Edits to a minibinder against a DUF4829 domain-containing protein

A tryptophan on the binder's third helix lay in a pocket of target leucine, isoleucine, phenylalanine and proline side chains. The target was a DUF4829 domain-containing protein from Laceyella tengchongensis, and the binder was a helical minibinder of 73 residues.

Target sequence: MNKTYIYMTILAVCLTFSLIGNMTQFNKINELEHIIKKLTEQDKAQAVAKQFVLTLMDTPTPENEKKLRSITTQKAQQKIFANDMDLEDESTKGIKQRVTIEKTYFNRLSLNHVNILIQFRVYHDIGNGQSTAGMYEMNINLTSDGQGVWKVDSYDFEIQNEKNLDEIAIKDEE

Starting binder sequence: MRKLKRLFRIFLRLLKSAEDPEEKVKILEEFLEILEEFEKESGDKGNSWYMLWLIIMLVPMYRVFKRMIEEKR

Backbone model:
């Protein structure tokens, strides 16, 4: 009986099992990396969408225009800036708004296209210690360049139901 | 577009000079009708930055004043 032949067979079996085990771990690591990348891109897209809502609902200043242009595609900018806004107009000066994001809903359409629905409140001071509040919804489509840069490509705006406007009368003294 | 901005400036002056909520509501109703017509003519442009800014400011204000009128009665 050839002992060398037996030892070589045992070694080949051991090496085969070791290779199978290494391939399983490599596939698991690759799967986890894809999941992490997916979640990271989701977080980036959500951050851009939130920044878009906050900036769009903030005071119309040259600084906020620059922010809007930096996070939007030219397609979105054609709609956003379709109406010439005088950013230093006295009619918009001194009007301050506070925005609170209530809920976000994420929907991935493709690798480079996502839809995010944001529900938010906007508060205005109307004097005498009173403020108005409205509840709104924005449906935002974002696109990616594939290198982790997300931009708003289109959006739709809706006013929430009648309840959004009933909250105004209750906010005394706050 | 220049026309709407001019009308908005006039609206703000009238609103500021009005003394009671009933007068303010009438002025707001007239301007909101103008905005509604402009929105219909503009199509997708009705969601531009300027239009959204006007809507989120004016609609809550109108409803506050209208409630003030109803409470007087």
């Amino acid at each position: 009986m050839n002992k060398t032949y037996i030892y070589m067979t045992i070694l080949a079996v051991c090496l085969t099992f070791s290779l199978i085990g290494n391939m399983t771990q490599f596939n698991k690591i690759n799967e986890l990396e894809h999941i992490i990348k997916k979640l990271t891109e989701q977080d980036k897209a959500q951050a851009v969408a939130k920044q878009f809502v906050l900036t769009l609902m903030d005071t119309p200043t040259p600084e906020n225009e620059k922010k809007l242009r930096s996070i939007t595609t030219q397609k979105a900018q054609q709609k956003i800036f379709a109406n010439d806004m005088d950013l230093e107009d006295e009619s918009t000066k001194g009007i301050k708004q506070r925005v609170t994001i209530e809920k976000t809903y994420f929907n991935r359409l493709s690798l480079n296209h996502v839809n995010i629905l944001i529900q938010f409140r906007v508060y205005h001071d109307i004097g005498n210690g009173q403020s108005t509040a409205g509840m709104y919804e924005m449906n935002i489509n974002l696109t990616s360049d594939g290198q982790g840069v997300w931009k708003v490509d289109s959006y739709d705006f809706e006013i929430q139901n009648e309840k959004n406007l009933d909250e105004i009368a209750i906010k005394d003294e706050e | 577009m220049r026309k709407l901005k001019r009308l908005f400036r006039i609206f703000l002056r009238l609103l500021k000079s009005a003394e009671d909520p009933e007068e303010k509501v009438k002025i707001l109703e007239e301007f909101l009708e103008i905005l509604e017509e402009f929105e219909k003519e503009s199509g997708d442009k009705g969601n531009s930055w300027y239009m959204l800014w006007l809507i989120i400011m004016l609609v809550p204000m109108y409803r506050v004043f209208k409630r003030m009128i109803e409470e007087k009665r």

Every structure and every effect on binding here was computed, and none was measured. Each trial edited the best design so far, called the baseline, and was compared with it. Residues belong to the binder unless marked as the target's.

Trial 1. F38Y+L52A+R63K changed residues that had rested against target N83, F157 and L165, respectively. The variant came out behind in the prediction. It could not be placed reliably on the target, so its contacts were unknown. Shortening L52 may have cost hydrophobic packing, but no edit was isolated.

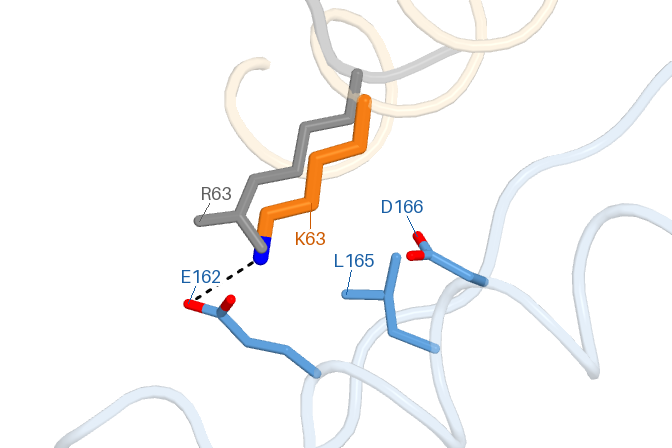
R63K near target E162, L165 and D166, with the old side chain gray, the new one orange and target residues blue. These views use one predicted model apiece and draw its polar contacts as dashes; a bond that most other predictions lack is treated as absent in the text.

Trial 2. N47D+S48N altered the loop before helix 3, where N47 had touched target K79 and made a backbone hydrogen bond to target Y155, and S48 had hydrogen-bonded to target N83. The prediction put this pair far ahead, and it became the baseline. D47 only grazed its old partners, while N48 bonded to the backbone of target A82 and packed against target A82 and M85. On helix 1, F8 gained target I95 and R9 gained target S91. The new loop may have seated the whole binder better, through either edit or both.

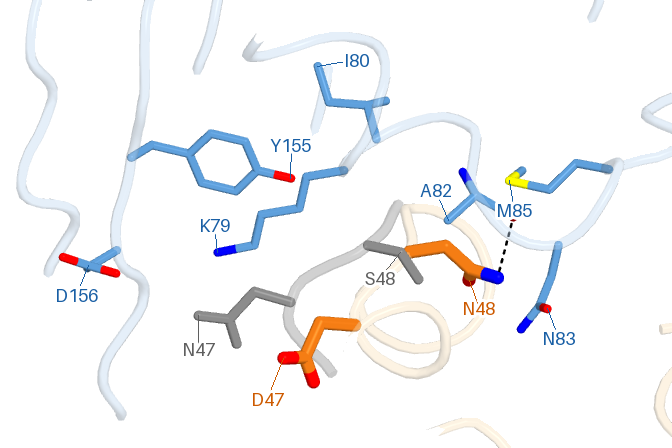
S48N and N47D with target K79, A82, N83, M85 and Y155.

Trial 3. In M1S+F65Y, the old methionine had lain against target N83 and the phenylalanine against target I126. This design fell behind the baseline. S1 scarcely reached target N83 and M85, while Y65 kept the old packing. Elsewhere, F8 left target I95 and N48 lost its bond to target A82, so the cost may have been indirect.

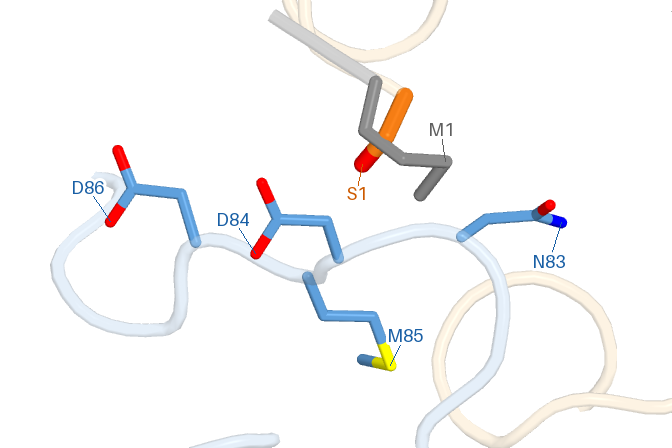
M1S beside target N83, D84, M85 and D86.

Trial 4. F8T+R9T+M68T introduced three threonines. F8 had packed against target S91 and I95, R9 had touched target S91 and formed a salt bridge with target D89, and M68 had brushed target Q130. The result ranked behind. T8 retained only target S91, T9 bonded to that serine's backbone, and T68 had no lasting contact. Threonine was probably too short to replace the aromatic packing, and it had no charge to offer the aspartate.

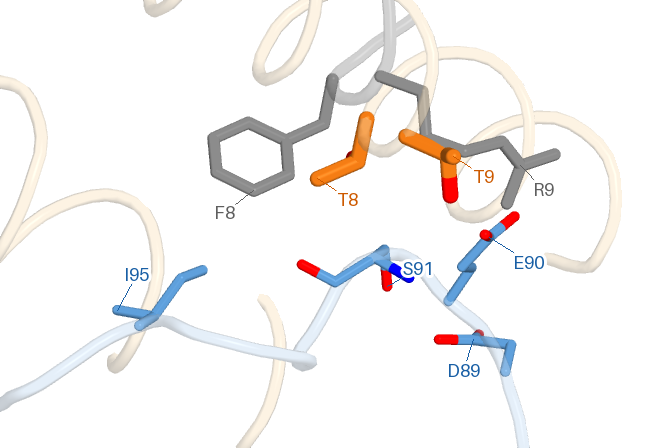
R9T and F8T with target D89, E90, S91 and I95.

Trial 5. K5Q+E39R+D44P replaced a lysine that had bonded to the backbone of target D86 and touched target D89, plus two acidic residues with no steady contacts. The combination came out ahead and was carried forward. Q5 kept the backbone bond, added a hydrogen bond to target D89 and packed against target M85 and D86. R2 gained a salt bridge to target D84, whereas R39 and P44 only skimmed the target. A better polar fit along this acidic loop was a plausible cause, though the edits were not separated.

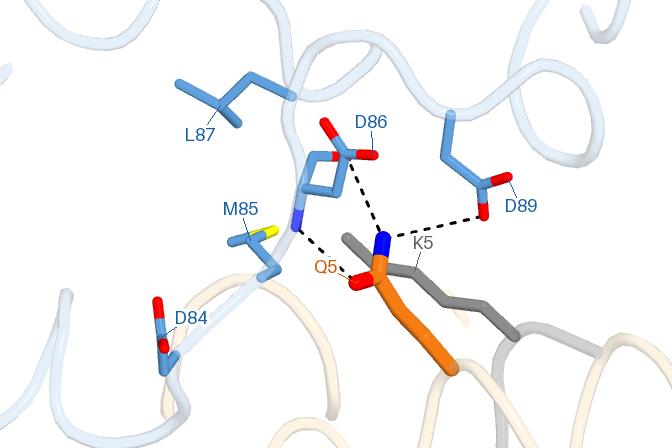
K5Q among target D84, M85, D86 and D89.

Trial 6. E19K+M61Y changed a loop glutamate with no stable target partner and a helix 3 methionine that had grazed target T132. The prediction placed it behind. K19 found no partner either, but Y61 packed against target H124 and I126 and hydrogen-bonded to target H124 and the target D125 backbone. L52 lost target M57. The added contacts did not explain the setback.

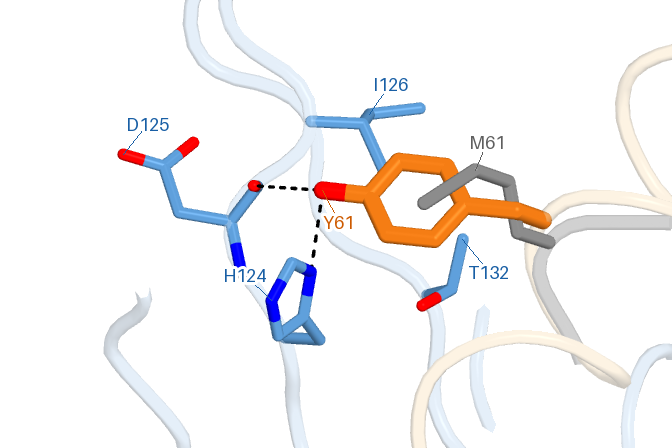
M61Y with target H124, D125, I126 and T132.

Trial 7. W49L+V64L edited the pocket tryptophan and a valine that had touched target T132. W49 had contacted target L56, P60, N64, E65, L68, I80, F81 and M85, and its side chain had bonded to the target L56 backbone. The variant finished behind. L49 kept much of the hydrophobic packing but lost that bond and target N64, E65 and M85, while L64 made only glancing contacts. Leucine, smaller and lacking the indole NH, probably satisfied the pocket only in part.

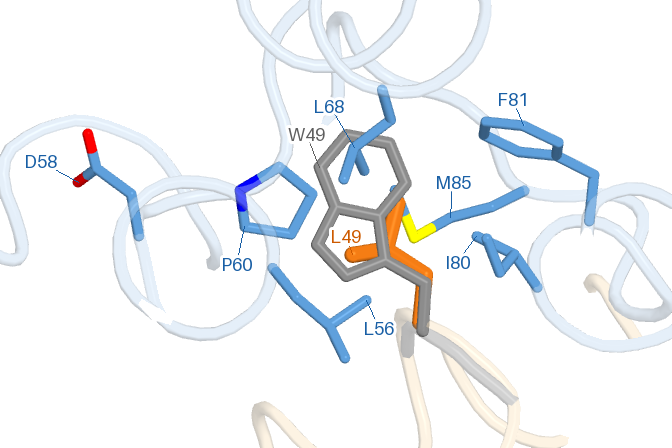
W49L among target L56, P60, L68, I80, F81 and M85.

Trial 8. W53P+I56A+P60S ran along one face of helix 3. W53 had covered target T59, P60, T92 and I95; I56 had met target M57, V122, Y136 and F157; and binder P60 had touched target A133. This set came out far behind. The pose shifted, with P53 touching only target M57, A56 keeping target V122 and Y136, and S60 bonding to target V122 and H124. Proline removed a broad ring and, having no backbone NH, may also have distorted the helix.

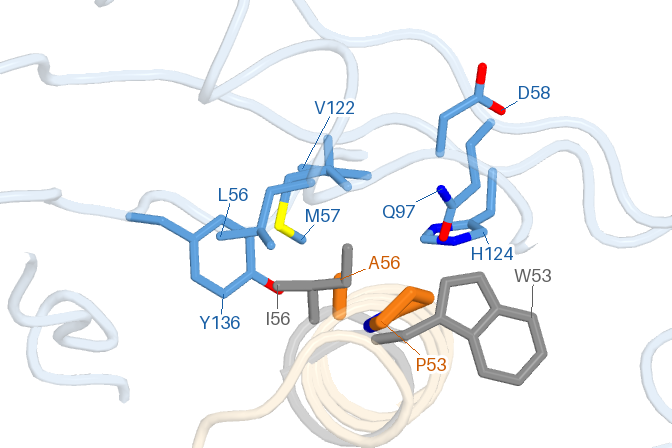
I56A and W53P with target M57, Q97, V122, H124 and Y136.

Trial 9. Before D47Y+M57H+R63M, the D47 backbone had bonded to target Y155, binder M57 had packed against target I95 and H124, and R63 had touched target L165. The edits left the design behind in the prediction. Those contacts survived, Y47 added target F157, and H57 bonded to target Q97. However, I56 lost target F157 and binder P60 lost target A133. This exchange of contacts gave no clear explanation.

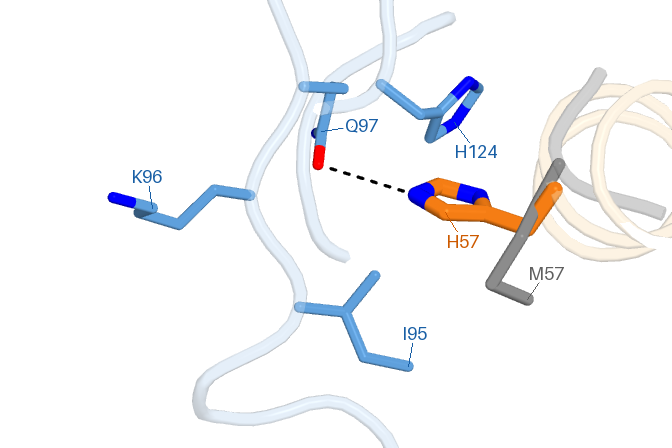
M57H near target I95, K96, Q97 and H124.

Trial 10. M1Y+W49I replaced a methionine that had hardly reached target D84 and the tryptophan lodged among target L56, I80 and F81. The design dropped far behind. No dependable pose emerged. A short, branched isoleucine may have filled the pocket poorly, although a cost from Y1 could not be excluded.

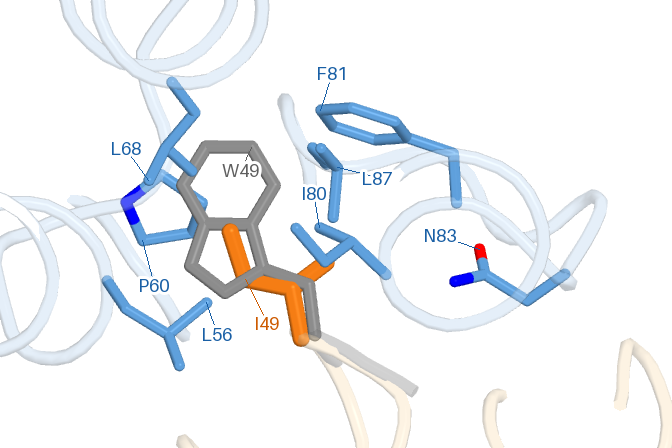
W49I with target L56, P60, L68, I80 and F81.

Trial 11. W49T+V59I+F65M combined a pocket edit with changes at V59, which had brushed target I159, and F65, which had no steady contact in this baseline. It landed far behind. T49 preserved the hydrogen bonds to the target L56 and I80 backbones but packed only against target I80. I59 and M65 remained as peripheral as their predecessors. The pocket therefore seemed to need hydrophobic bulk, for which hydrogen bonds alone were no substitute.

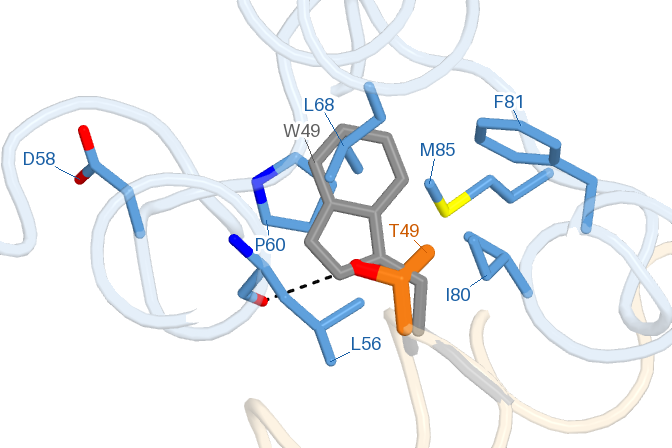
W49T among target L56, P60, L68, I80 and F81.

Trial 12. E19D+P44E+W53P changed the unpartnered E19, a proline that had grazed target K79, and the tryptophan spanning target T59, P60, T92 and I95. In the prediction it trailed far behind. Without a trustworthy pose, no new contacts could be assigned. W53P was the likeliest cause, since it alone removed substantial packing.

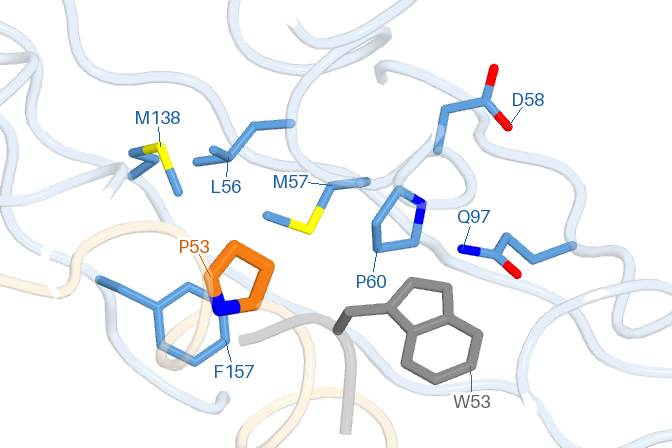
W53P, overlaid on the baseline pose, with target L56, M57, P60, Q97 and F157.

Trial 13. K45G+P60S removed a loop lysine that had lain against target Q78 and A82 and a helix proline that had met target A133. The pair came out far behind. G45 made only faint contacts, and S60 hydrogen-bonded to target H124. Meanwhile I55 lost target I159 and I56 lost its backbone bond to target Y136. Glycine may have loosened the loop, or serine may have changed how helix 3 lay on the target's strands.

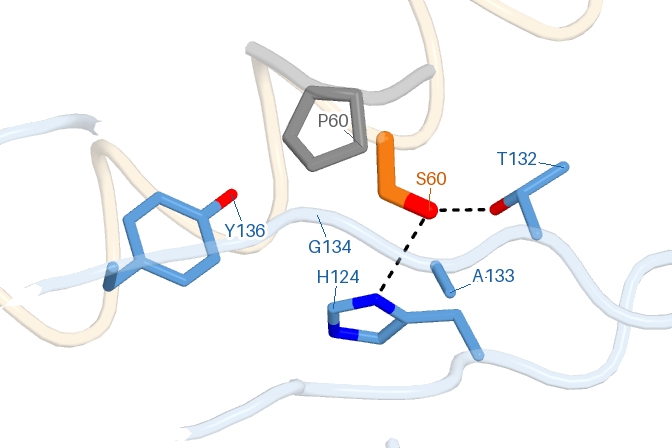
P60S near target H124, T132, A133, G134 and Y136.

Trial 14. W53P+I56A+M57L edited the middle of helix 3, where contacts had included W53 with target P60 and I95, I56 with target M57 and F157, and binder M57 with target I95 and H124. The prediction ranked it far behind. L57 kept the methionine's partners, A56 held target V122 and Y136, and P53 reached only target M57. Replacing the tryptophan with proline again looked the most probable cause.

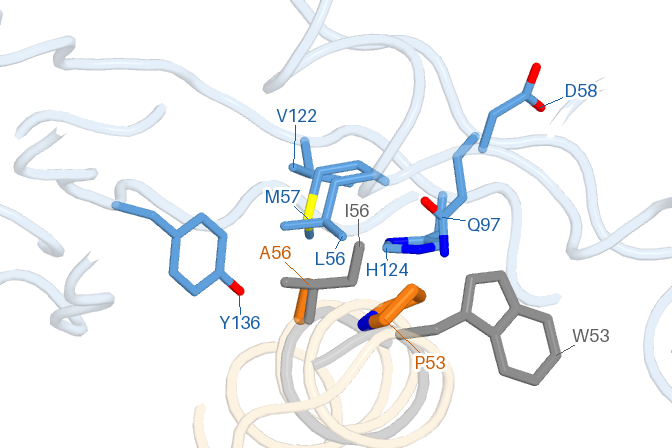
I56A and W53P beside target L56, M57, V122, H124 and Y136.

Trial 15. I56A+V64L+M68Q changed the isoleucine amid target M57, V122, Y136 and F157, the valine on target T132, and a methionine without a steady partner. This variant came out ahead and became the baseline. A56 retained target V122 and Y136, including the backbone bond to the tyrosine; L64 packed against target T132; and Q68 brushed target Q130. L52 gained target Y155 and F65 gained target I126, perhaps because the helix settled differently. No single edit could be credited, but alanine was tolerated here, which pointed away from I56A as the main cost in trials 8 and 14.

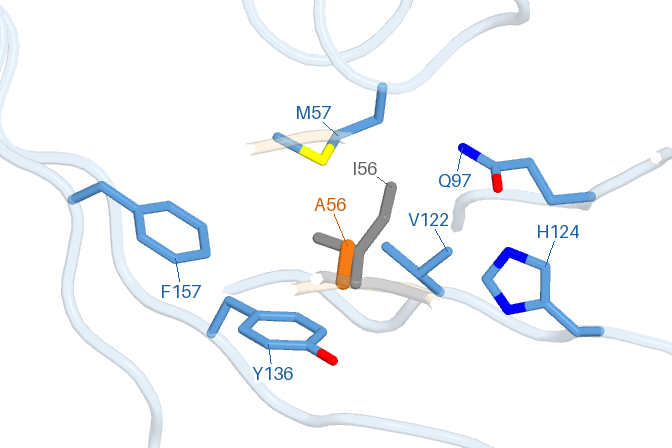
I56A with target M57, V122, Y136 and F157.

Trial 16. W53P+M61Y replaced the ring lying across target T59, P60, T92 and I95 and a methionine in light contact with target I126 and T132. It finished far behind the baseline. P53 touched target M57 and made a backbone bond to target Q97, while Y61 bonded to target H124. W49 lost both its packing and its hydrogen bond with target L56, suggesting that the disturbance had spread to the neighbouring pocket.

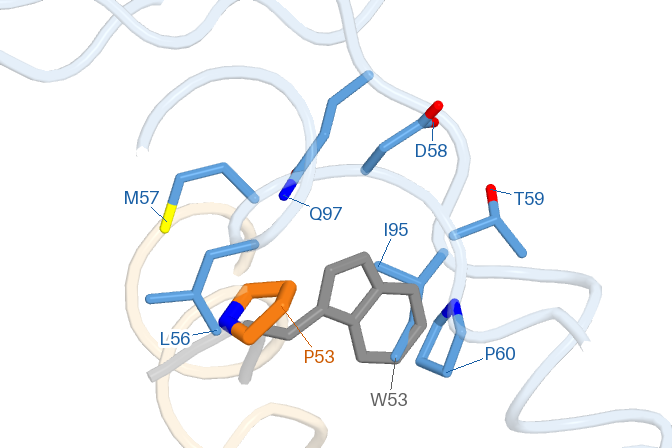
W53P among target M57, T59, P60, I95 and Q97.

Trial 17. R2K+R9I+K45S altered three basic residues: R2 and R9 had formed salt bridges with target D84 and D89, and K45 had rested on target A82. The design came out behind. K2 and S45 barely reached the target, and I9 packed against target S91. Both salt bridges were gone, a likely penalty beside such an acidic loop.

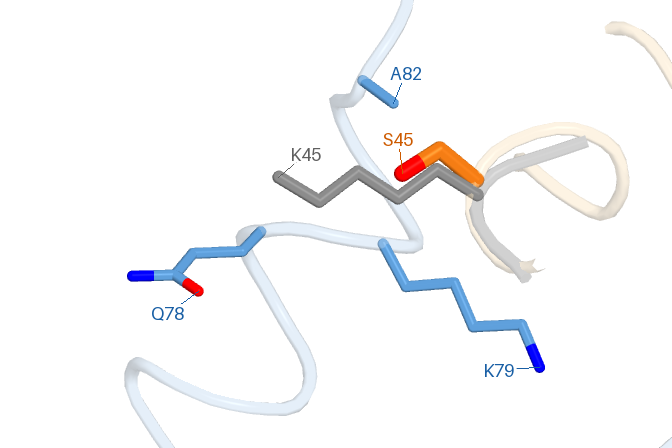
K45S near target Q78, K79 and A82.

Trial 18. M1S+M61Y exchanged two methionines, the first having touched target D84 and the second having skimmed target I126 and T132. The prediction put the variant behind. S1 met target N83 and made a backbone bond with target D84, and Y61 packed against target H124. A56 lost target V122, F65 lost target I126, and R67 lost its salt bridge to target D166. The bulkier tyrosine may have nudged helix 3 away from those partners.

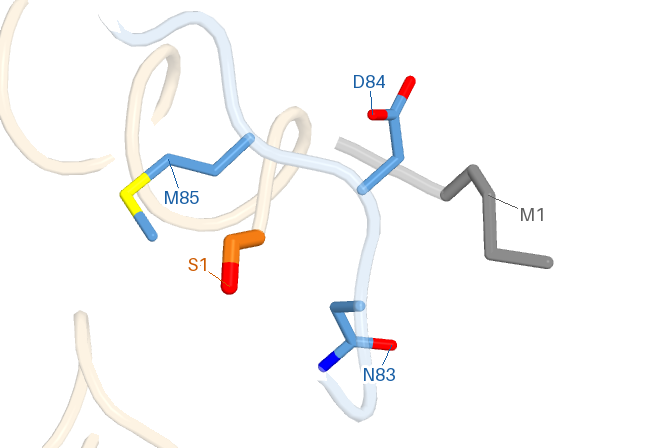
M1S, with the old binder overlaid on the new pose, beside target N83, D84 and M85.

The best design was that of trial 15, which came out far ahead of the start in the prediction and carried K5Q+E39R+D44P+N47D+S48N+I56A+V64L+M68Q.

Final binder sequence: MRKLQRLFRIFLRLLKSAEDPEEKVKILEEFLEILEEFRKESGPKGDNWYMLWLIAMLVPMYRLFKRQIEEKR

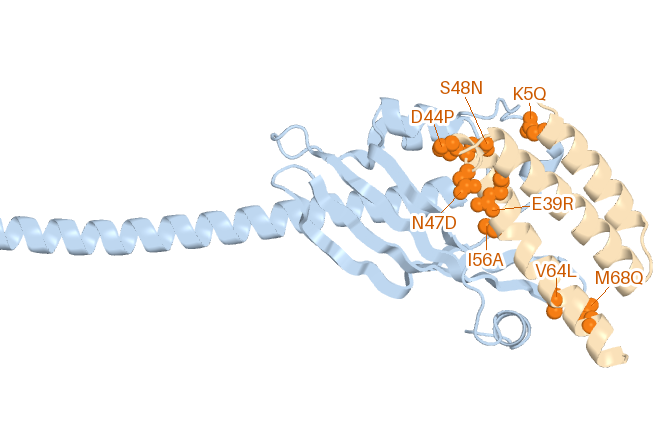
The whole final complex, with the target pale blue, the binder pale orange and side chains that differ from the start as orange spheres.

The predictions favored an interface carried by two large aromatic side chains on helix 3. W49 filled the pocket around target L56, L68, I80 and F81 while donating a hydrogen bond, and W53 covered target T59, P60, T92 and I95. Around them, nonpolar L52, I55, M57, P60, L64 and F65 lay against the target's strands, and alanine sufficed at position 56. The target's acidic loop appeared to prefer long polar or basic partners, with Q5 hydrogen-bonding and R2 and R9 forming salt bridges. In the binder loop before helix 3, D47 and N48 were favored as a pair.

The changes to avoid, on these predictions, were smaller side chains at position 49 and proline at 53. Designs with serine at 1 or 60, tyrosine at 61, or replacements for R9, K45 or R63 also consistently fell behind, though all of these edits were tested alongside others. New hydrogen bonds often appeared in designs that lost ground, so the predictions favored keeping the aromatic packing and salt bridges over adding polar contacts at their expense.